# Reshaping a nanobody against a Deinococcus CPCC domain

The target is a cysteine-rich CPCC domain-containing protein from Deinococcus, possibly a single domain of it. The binder is a 124-residue nanobody, numbered sequentially along its chain. All structures and binding outcomes here are computational estimates, and none has been measured.

Target sequence: MTEEEKRACRVCGLLDPPPYFPYGEDGFSWDFDICDCCGVMHGYEDITVEGARAYRQQWLAAGGVWQHPSSQPPPEQWDLQQQLSHIPTPFK

Starting design: QVQLQESGGGLVQAGDSLRLSCAASGRTVSDIPMGWFRQAPGKEREFVAGINRGDGNTHYADFVKGRFTISRDNVKNTVYLQMNSLKPEDTAVYYCAAYDPPGDYDEFYVDQYWGQGTQVTVSS

Folding the sequences together gives this model.
């Protein structure tokens, strides 16, 4: 796994500032924290490809809205499609 | 294949303590991430506590607020949830979960295992 793949939310592609790895350095030591953008809990639905895709489909169908802006506001020039490009390929 | 069996649930009064146990077989509890979840009637299942493989770092839901502690005993191959200062809103079925990643880190797939659950009921 690349460093960007380790940093990326597997649902929405959010990259928090380093050294945060939502799934740990090995990709299998998740922290059960809530993604501020899509709302998924890291280590629950997003630990399987099928689960990550299903959560993403429901989140996008609801408008792809940033879920927790009070915890972390979206960047001023937030681009949903560019963020989605950060999702590791197996999870796309 | 990982098998999980919870025990230690019961009926208690507000302010009481309980310790839940999750006996595991098929894998050593220090080699896999494990956690506790709960589900109250009519509600979605929610995270309570988790413990990482290897280093044993622990994580807790915000509602826990220091009242619960997750731990493991590698000799008994068991994960515990010590629940102190129980409140009626803690009433739920508590599930133990384990996550068994493949031996090849190039794969992103992981198998997920659940116990059958143990009921905790806290009366006011």

The binder's CDR3 lies across target Phe28, Trp30, Phe32 and Ile47, and reaches Val49, Pro90 and Phe91. CDR2 follows the target loop from Asp26 to Asp31, while Pro33 of CDR1 rests on target Trp30. In the framework, Phe37 and Trp114 meet target Tyr44, and Phe47 meets target Phe32 and Met41.

## Mutant 1

The replacements are Met34 to Ile, His59 to Leu and Pro101 to Trp. Met34 grazes target Phe32, His59 touches target Phe32 and hydrogen-bonds to the Asp31 backbone, and Pro101 rests on target Phe28.

The complex is predicted to be looser than with the starting design, which stays. No reliable binding arrangement emerges. Leu cannot supply histidine's hydrogen bond and Trp is much bulkier than Pro, but their effects cannot be separated.

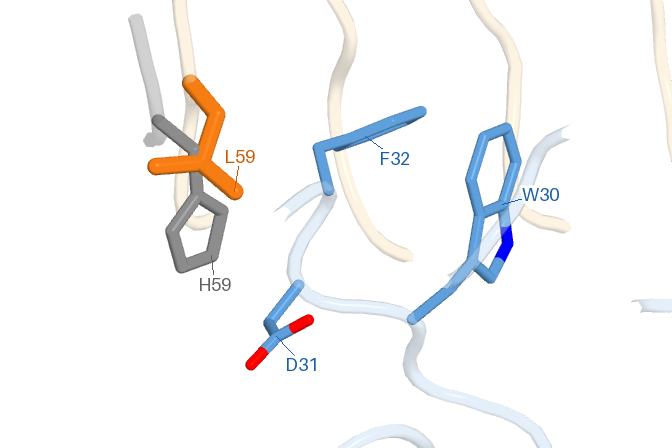
Binder His59 to Leu near target Trp30, Asp31 and Phe32, with the old side chain gray, the new one orange and target residues blue. The close-ups each come from a single predicted structure, whose polar contacts are dashed; a bond that most other predictions lack is treated as absent in the text.

## Mutant 2

Tyr99 goes to Lys and Tyr105 to Asn. Tyr99 sits against target Trp30, Phe32 and Ile47, and Tyr105 against target Phe28.

The pair is predicted to impair binding and is dropped. Its placement on the target is uncertain. Both replacements remove rings from hydrophobic surfaces, and Lys may also bury a charge.

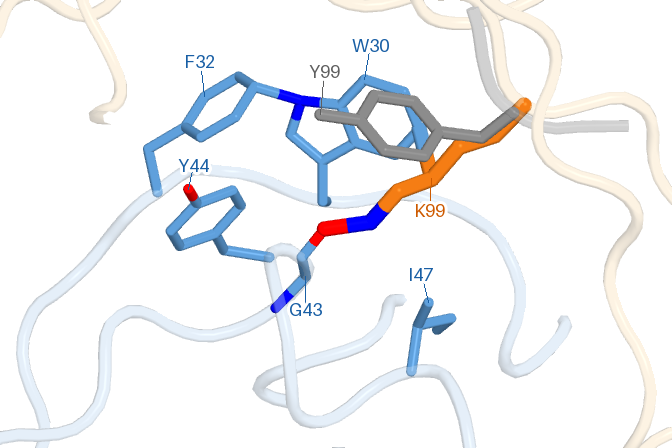
Binder Tyr99 to Lys near target Trp30, Phe32, Gly43, Tyr44 and Ile47.

## Mutant 3

Tyr99 to Leu is tried alone, at the same target patch of Trp30, Phe32 and Ile47.

Note: this replacement is expected to weaken the complex, and Tyr stays. Again the model finds no convincing fit. Hydrophobicity alone seems insufficient here, perhaps because a broad, flat ring fits the target's aromatics better.

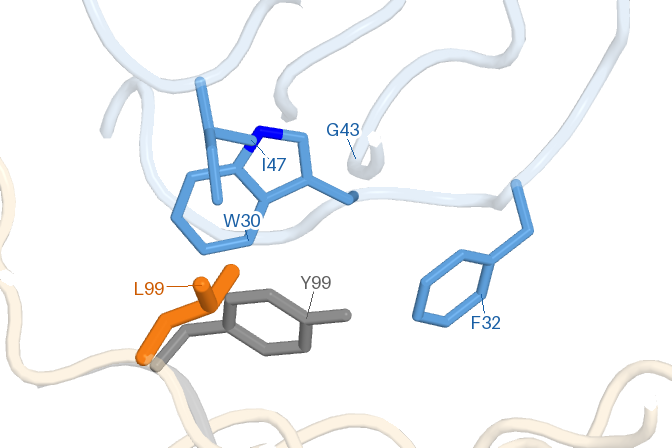
Binder Tyr99 to Leu near target Trp30, Phe32, Gly43 and Ile47.

## Mutant 4

Tyr109, which leans on target Val49, goes to Ile.

The prediction places this mutant about level with the starting design, which is retained. Ile109 makes no lasting contact, and binder His59 loses its hydrogen bond to target Asp31. The ring at 109 appears dispensable.

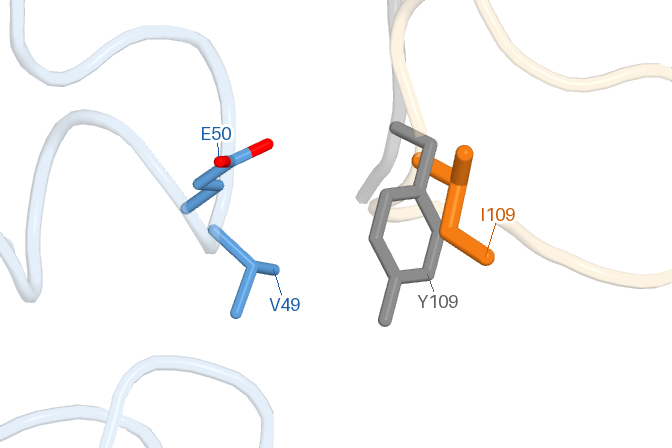
Binder Tyr109 to Ile near target Val49 and Glu50.

## Mutant 5

Tyr99 goes to Phe and Tyr109 to Asp. The first touches target Trp30, Phe32 and Ile47, the second target Val49.

The modelled complex is likely tighter, making this the best design so far. Phe99 keeps target Trp30 and Ile47. Asp109 hydrogen-bonds to the backbone of target Val49, and binder Val110 gains a backbone-to-backbone bond with target Ile47. These bonds may anchor CDR3, although neither replacement is tested alone.

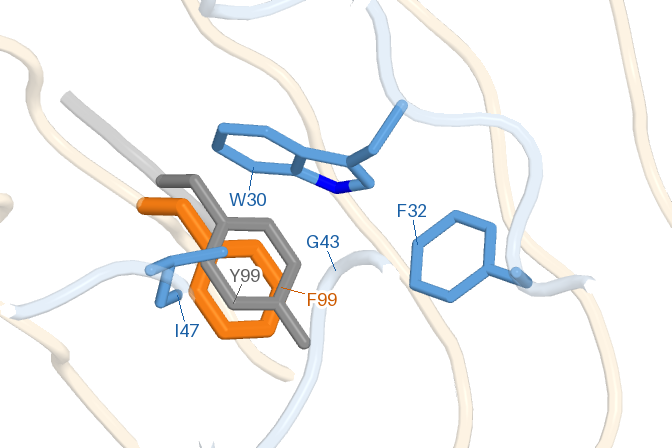
Binder Tyr99 to Phe near target Trp30, Phe32, Gly43 and Ile47.

## Mutant 6

The replacements are Asn52 to Ala, Arg53 to Gln and Phe108 to Tyr. Asn52 touches target Ser29, Arg53 forms a salt bridge with target Asp26, and Phe108 contacts target Met1, Pro90 and Phe91.

Together they are predicted to impair binding severely, and the set is dropped. No dependable complex is modelled. Losing the charge that pairs with target Asp26 is one possible cause.

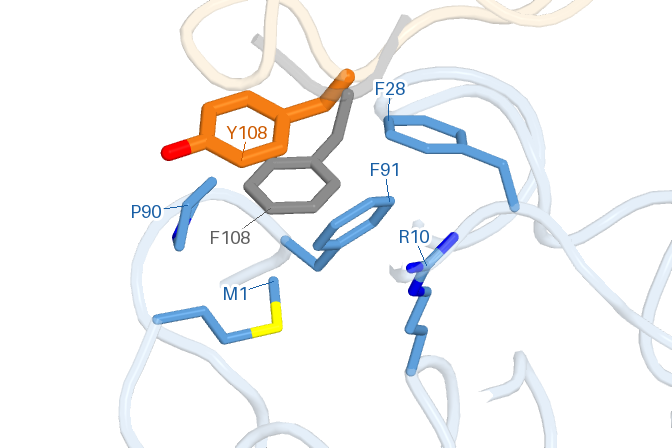
Binder Phe108 to Tyr near target Met1, Arg10, Phe28, Pro90 and Phe91.

## Mutant 7

Phe108 to Tyr is tried alone, facing target Met1, Pro90 and Phe91.

Note: this replacement is expected to strengthen the complex, and it is carried forward. Tyr108 keeps the same partners, so its own contacts do not explain the gain. Elsewhere, binder Arg53 adds hydrogen bonds to target Ser29 and the Phe28 backbone. The loss in mutant 6 therefore probably involves its CDR2 replacements.

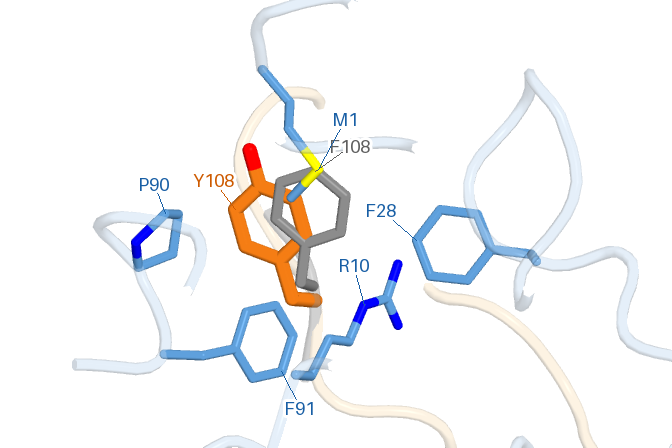
Binder Phe108 to Tyr near target Met1, Arg10, Phe28, Pro90 and Phe91.

## Mutant 8

Pro102 goes to Ser and Tyr108 to Leu. Pro102 rests on target Phe28, and Tyr108 on target Met1, Pro90 and Phe91.

The prediction places the pair far below the best design so far, and both are discarded. The binder has no clear placement. Ser may make the loop floppier, while Leu removes a ring that fits against the target.

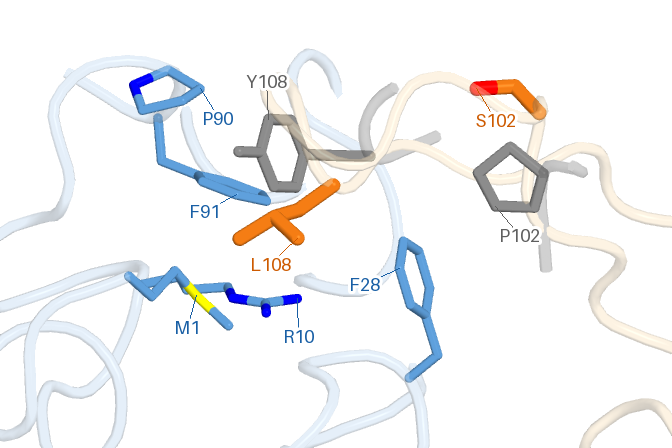
Binder Tyr108 to Leu and Pro102 to Ser near target Met1, Arg10, Phe28, Pro90 and Phe91.

## Mutant 9

Glu107, which only brushes target Phe28, goes to Val.

The complex is predicted to be much looser than with the best design so far, so Glu stays. No trustworthy arrangement is found, and such a faint contact cannot explain the loss. Glu107 may support the shape of CDR3, or branched Val may distort it.

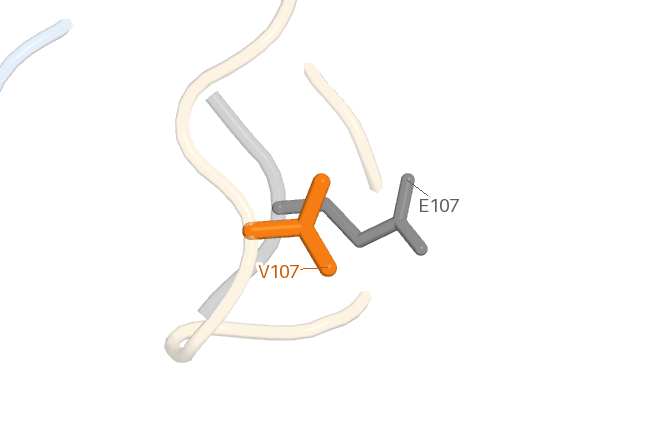
Binder Glu107 to Val, with no target residue close enough to be drawn.

## Mutant 10

Gln112, which touches target Ile47, goes to Leu.

This replacement is predicted to improve binding and is carried forward. Leu112 has no persistent target contact, though binder Asp109 now lies against target Val49. Binder Asn52 and Arg53 lose hydrogen bonds to the target's Phe28–Ser29 stretch. Leu plausibly suits the hydrophobic surroundings, but the contacts leave the gain unexplained.

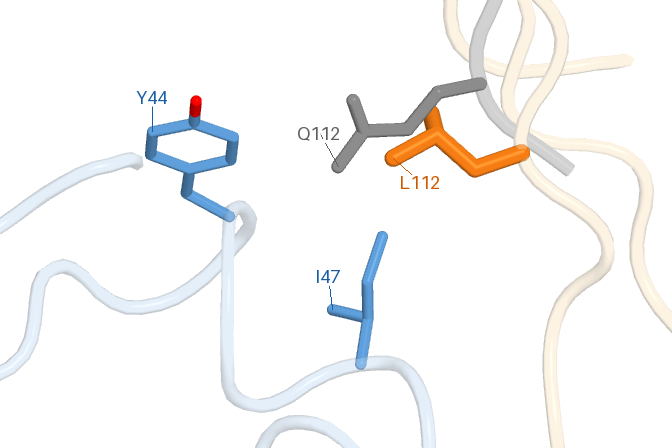
Binder Gln112 to Leu near target Tyr44 and Ile47.

## Mutant 11

The replacements are Phe99 to Val, Pro101 to Phe and Pro102 to Met. Phe99 touches target Trp30, Phe32 and Ile47, and both prolines touch target Phe28.

Note: this set is expected to weaken the complex greatly, and it is dropped. The model cannot place it with confidence. Losing the ring at 99 echoes mutant 3, and removing both prolines may also unsettle the loop.

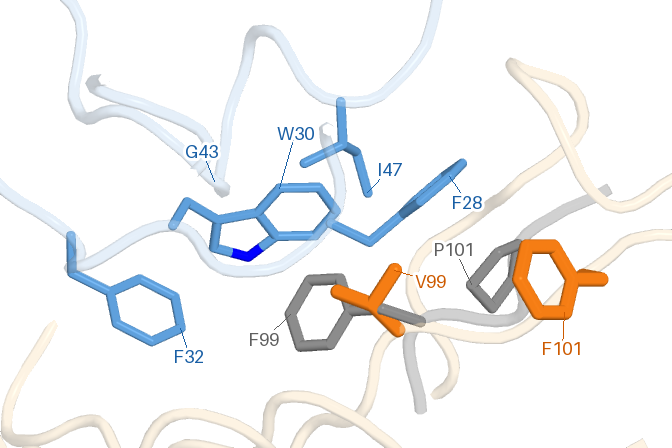
Binder Phe99 to Val and Pro101 to Phe near target Phe28, Trp30, Phe32, Gly43 and Ile47.

## Mutant 12

Asn52, beside target Ser29, goes to Gln.

The prediction places it roughly level with the best design so far, so Asn stays. Gln52 keeps that contact and hydrogen-bonds to the backbone of target Trp30. Either amide seems to suit this spot.

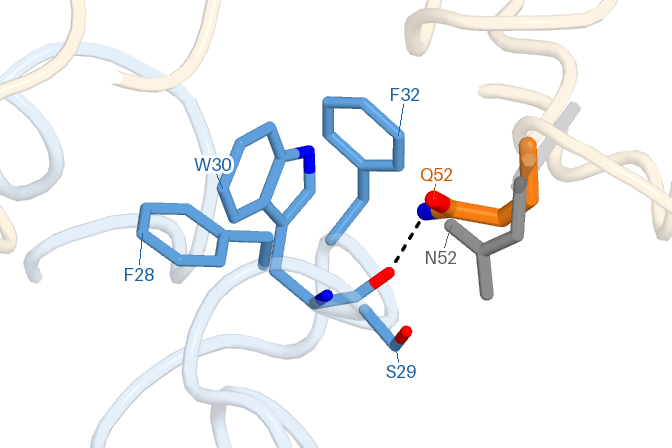
Binder Asn52 to Gln near target Phe28, Ser29, Trp30 and Phe32.

## Mutant 13

Asn52 goes to Ser, Phe99 to Tyr and Asp109 to Thr. Asn52 touches target Ser29, and Phe99 target Trp30, Phe32 and Ile47. Asp109 contacts target Thr48 and Val49, bonding to the latter's backbone.

The complex is predicted to be far looser, and none of the three is kept. No credible fit emerges. Ser and Thr may fall short of their polar partners, but no single replacement can be blamed.

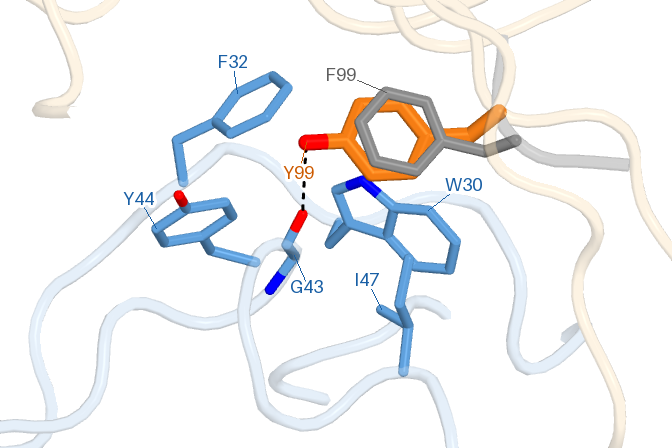
Binder Phe99 to Tyr near target Trp30, Phe32, Gly43, Tyr44 and Ile47.

## Mutant 14

His59 goes to Tyr. His59 lies against target Asp31 and Phe32 and bonds to the Asp31 backbone.

This makes little difference to predicted binding, and His stays. Tyr59 keeps both neighbours without the hydrogen bond, suggesting that a ring is enough here.

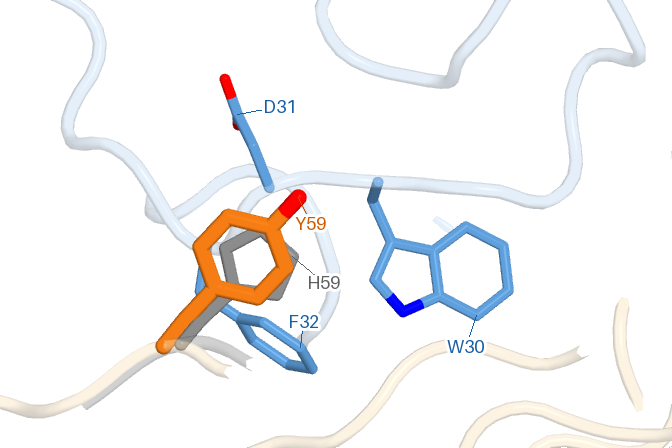
Binder His59 to Tyr near target Trp30, Asp31 and Phe32.

## Mutant 15

The replacements are Asn52 to Ser, Phe99 to Tyr and Leu112 to Asp. Asn52 meets target Ser29, Phe99 meets target Trp30, Phe32 and Ile47, and Leu112 has no regular partner.

Note: the combination is expected to weaken the complex sharply, and it is discarded. Its binding position is unresolved. Asp112 may be unwelcome near target Ile47, but Ser52 and Tyr99, shared with mutant 13, are also suspects.

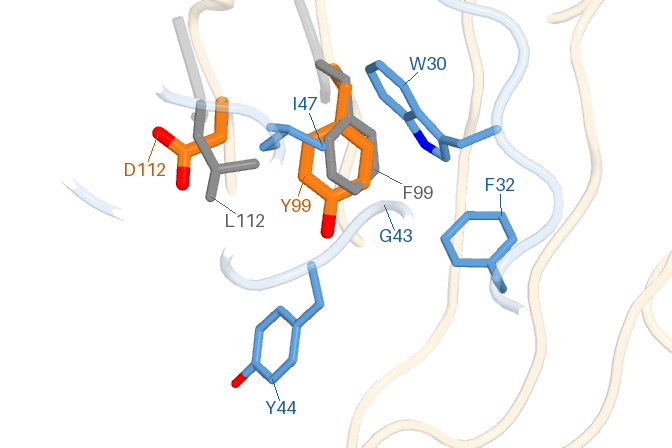
Binder Phe99 to Tyr and Leu112 to Asp near target Trp30, Phe32, Gly43, Tyr44 and Ile47.

## Mutant 16

His59 goes to Tyr, Phe99 to Trp and Gly103 to Asp. His59 contacts target Asp31 and Phe32, Phe99 contacts target Trp30, Phe32 and Ile47, and Gly103 has no stable contact.

The prediction places this mutant above the best design so far, and all three are kept. Trp99 retains its neighbours and hydrogen-bonds to the backbone of target Gly43. Tyr59 keeps its neighbours but lacks histidine's bond, and Asp103 stays clear of the target. Binder Leu112 now reaches target Tyr44 and Ile47, while binder Arg53 and Asp109 stop resting against target Phe28 and Val49, respectively.

Tyr59 alone was about neutral, so Trp99, with its larger ring and donor NH, is a plausible contributor. Its effect is not separated from that of Asp103.

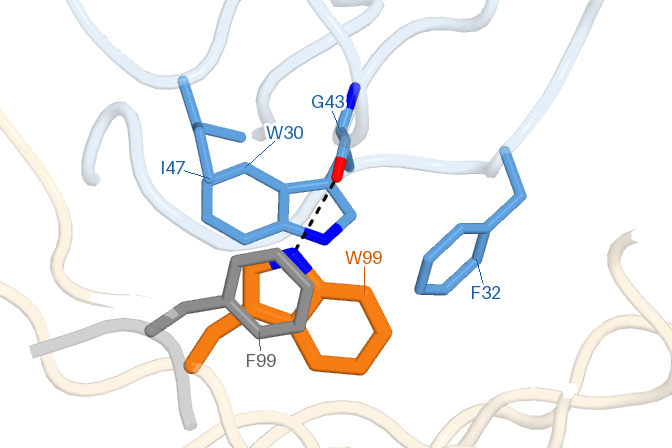
Binder Phe99 to Trp near target Trp30, Phe32, Gly43 and Ile47.

## The resulting design

Mutant 16 is the overall best, carrying Tyr59, Trp99, Asp103, Tyr108, Asp109 and Leu112. It is predicted to bind far better than the starting design, with moderate confidence in the modelled interface.

Final sequence: QVQLQESGGGLVQAGDSLRLSCAASGRTVSDIPMGWFRQAPGKEREFVAGINRGDGNTYYADFVKGRFTISRDNVKNTVYLQMNSLKPEDTAVYYCAAWDPPDDYDEYDVDLYWGQGTQVTVSS

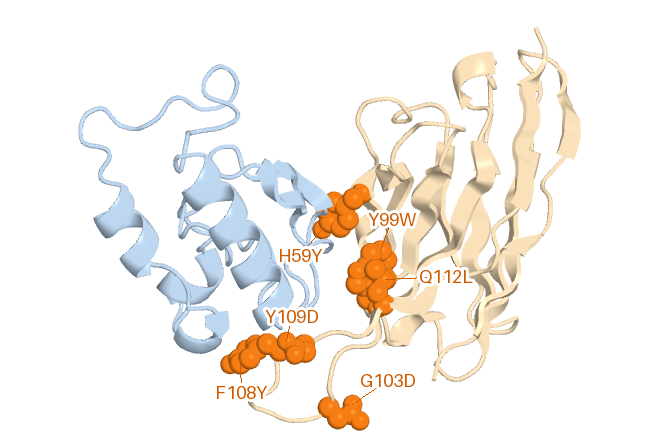
The whole final complex, with the target pale blue, the binder pale orange and side chains that differ from the start as orange spheres.

## What this target wants

The predictions favor an aromatic ring at binder position 99, covering target Trp30, Phe32 and Ile47. Trp appears in the best design, where it also bonds to target Gly43. At 108 they favor Tyr over Phe against target Met1, Pro90 and Phe91, and at 112, Leu over Gln near target Tyr44 and Ile47. The binder's Pro33, Phe37, Phe47, Val110 and Trp114 supply further hydrophobic contact, though none was varied.

Around this core, the favored design pairs binder Arg53 with target Asp26 and binder Asp109 with the target Val49 backbone. Position 52 accepts either Asn or Gln, and 59 either His or Tyr.

The predictions argue most directly against Leu at 99 and Val at 107. Shortening Asn52, neutralizing Arg53, replacing Pro101 or Pro102, removing the ring at 105 or 108, and putting Asp at 112 also accompany predicted losses, but only in combinations, so those cautions are less certain.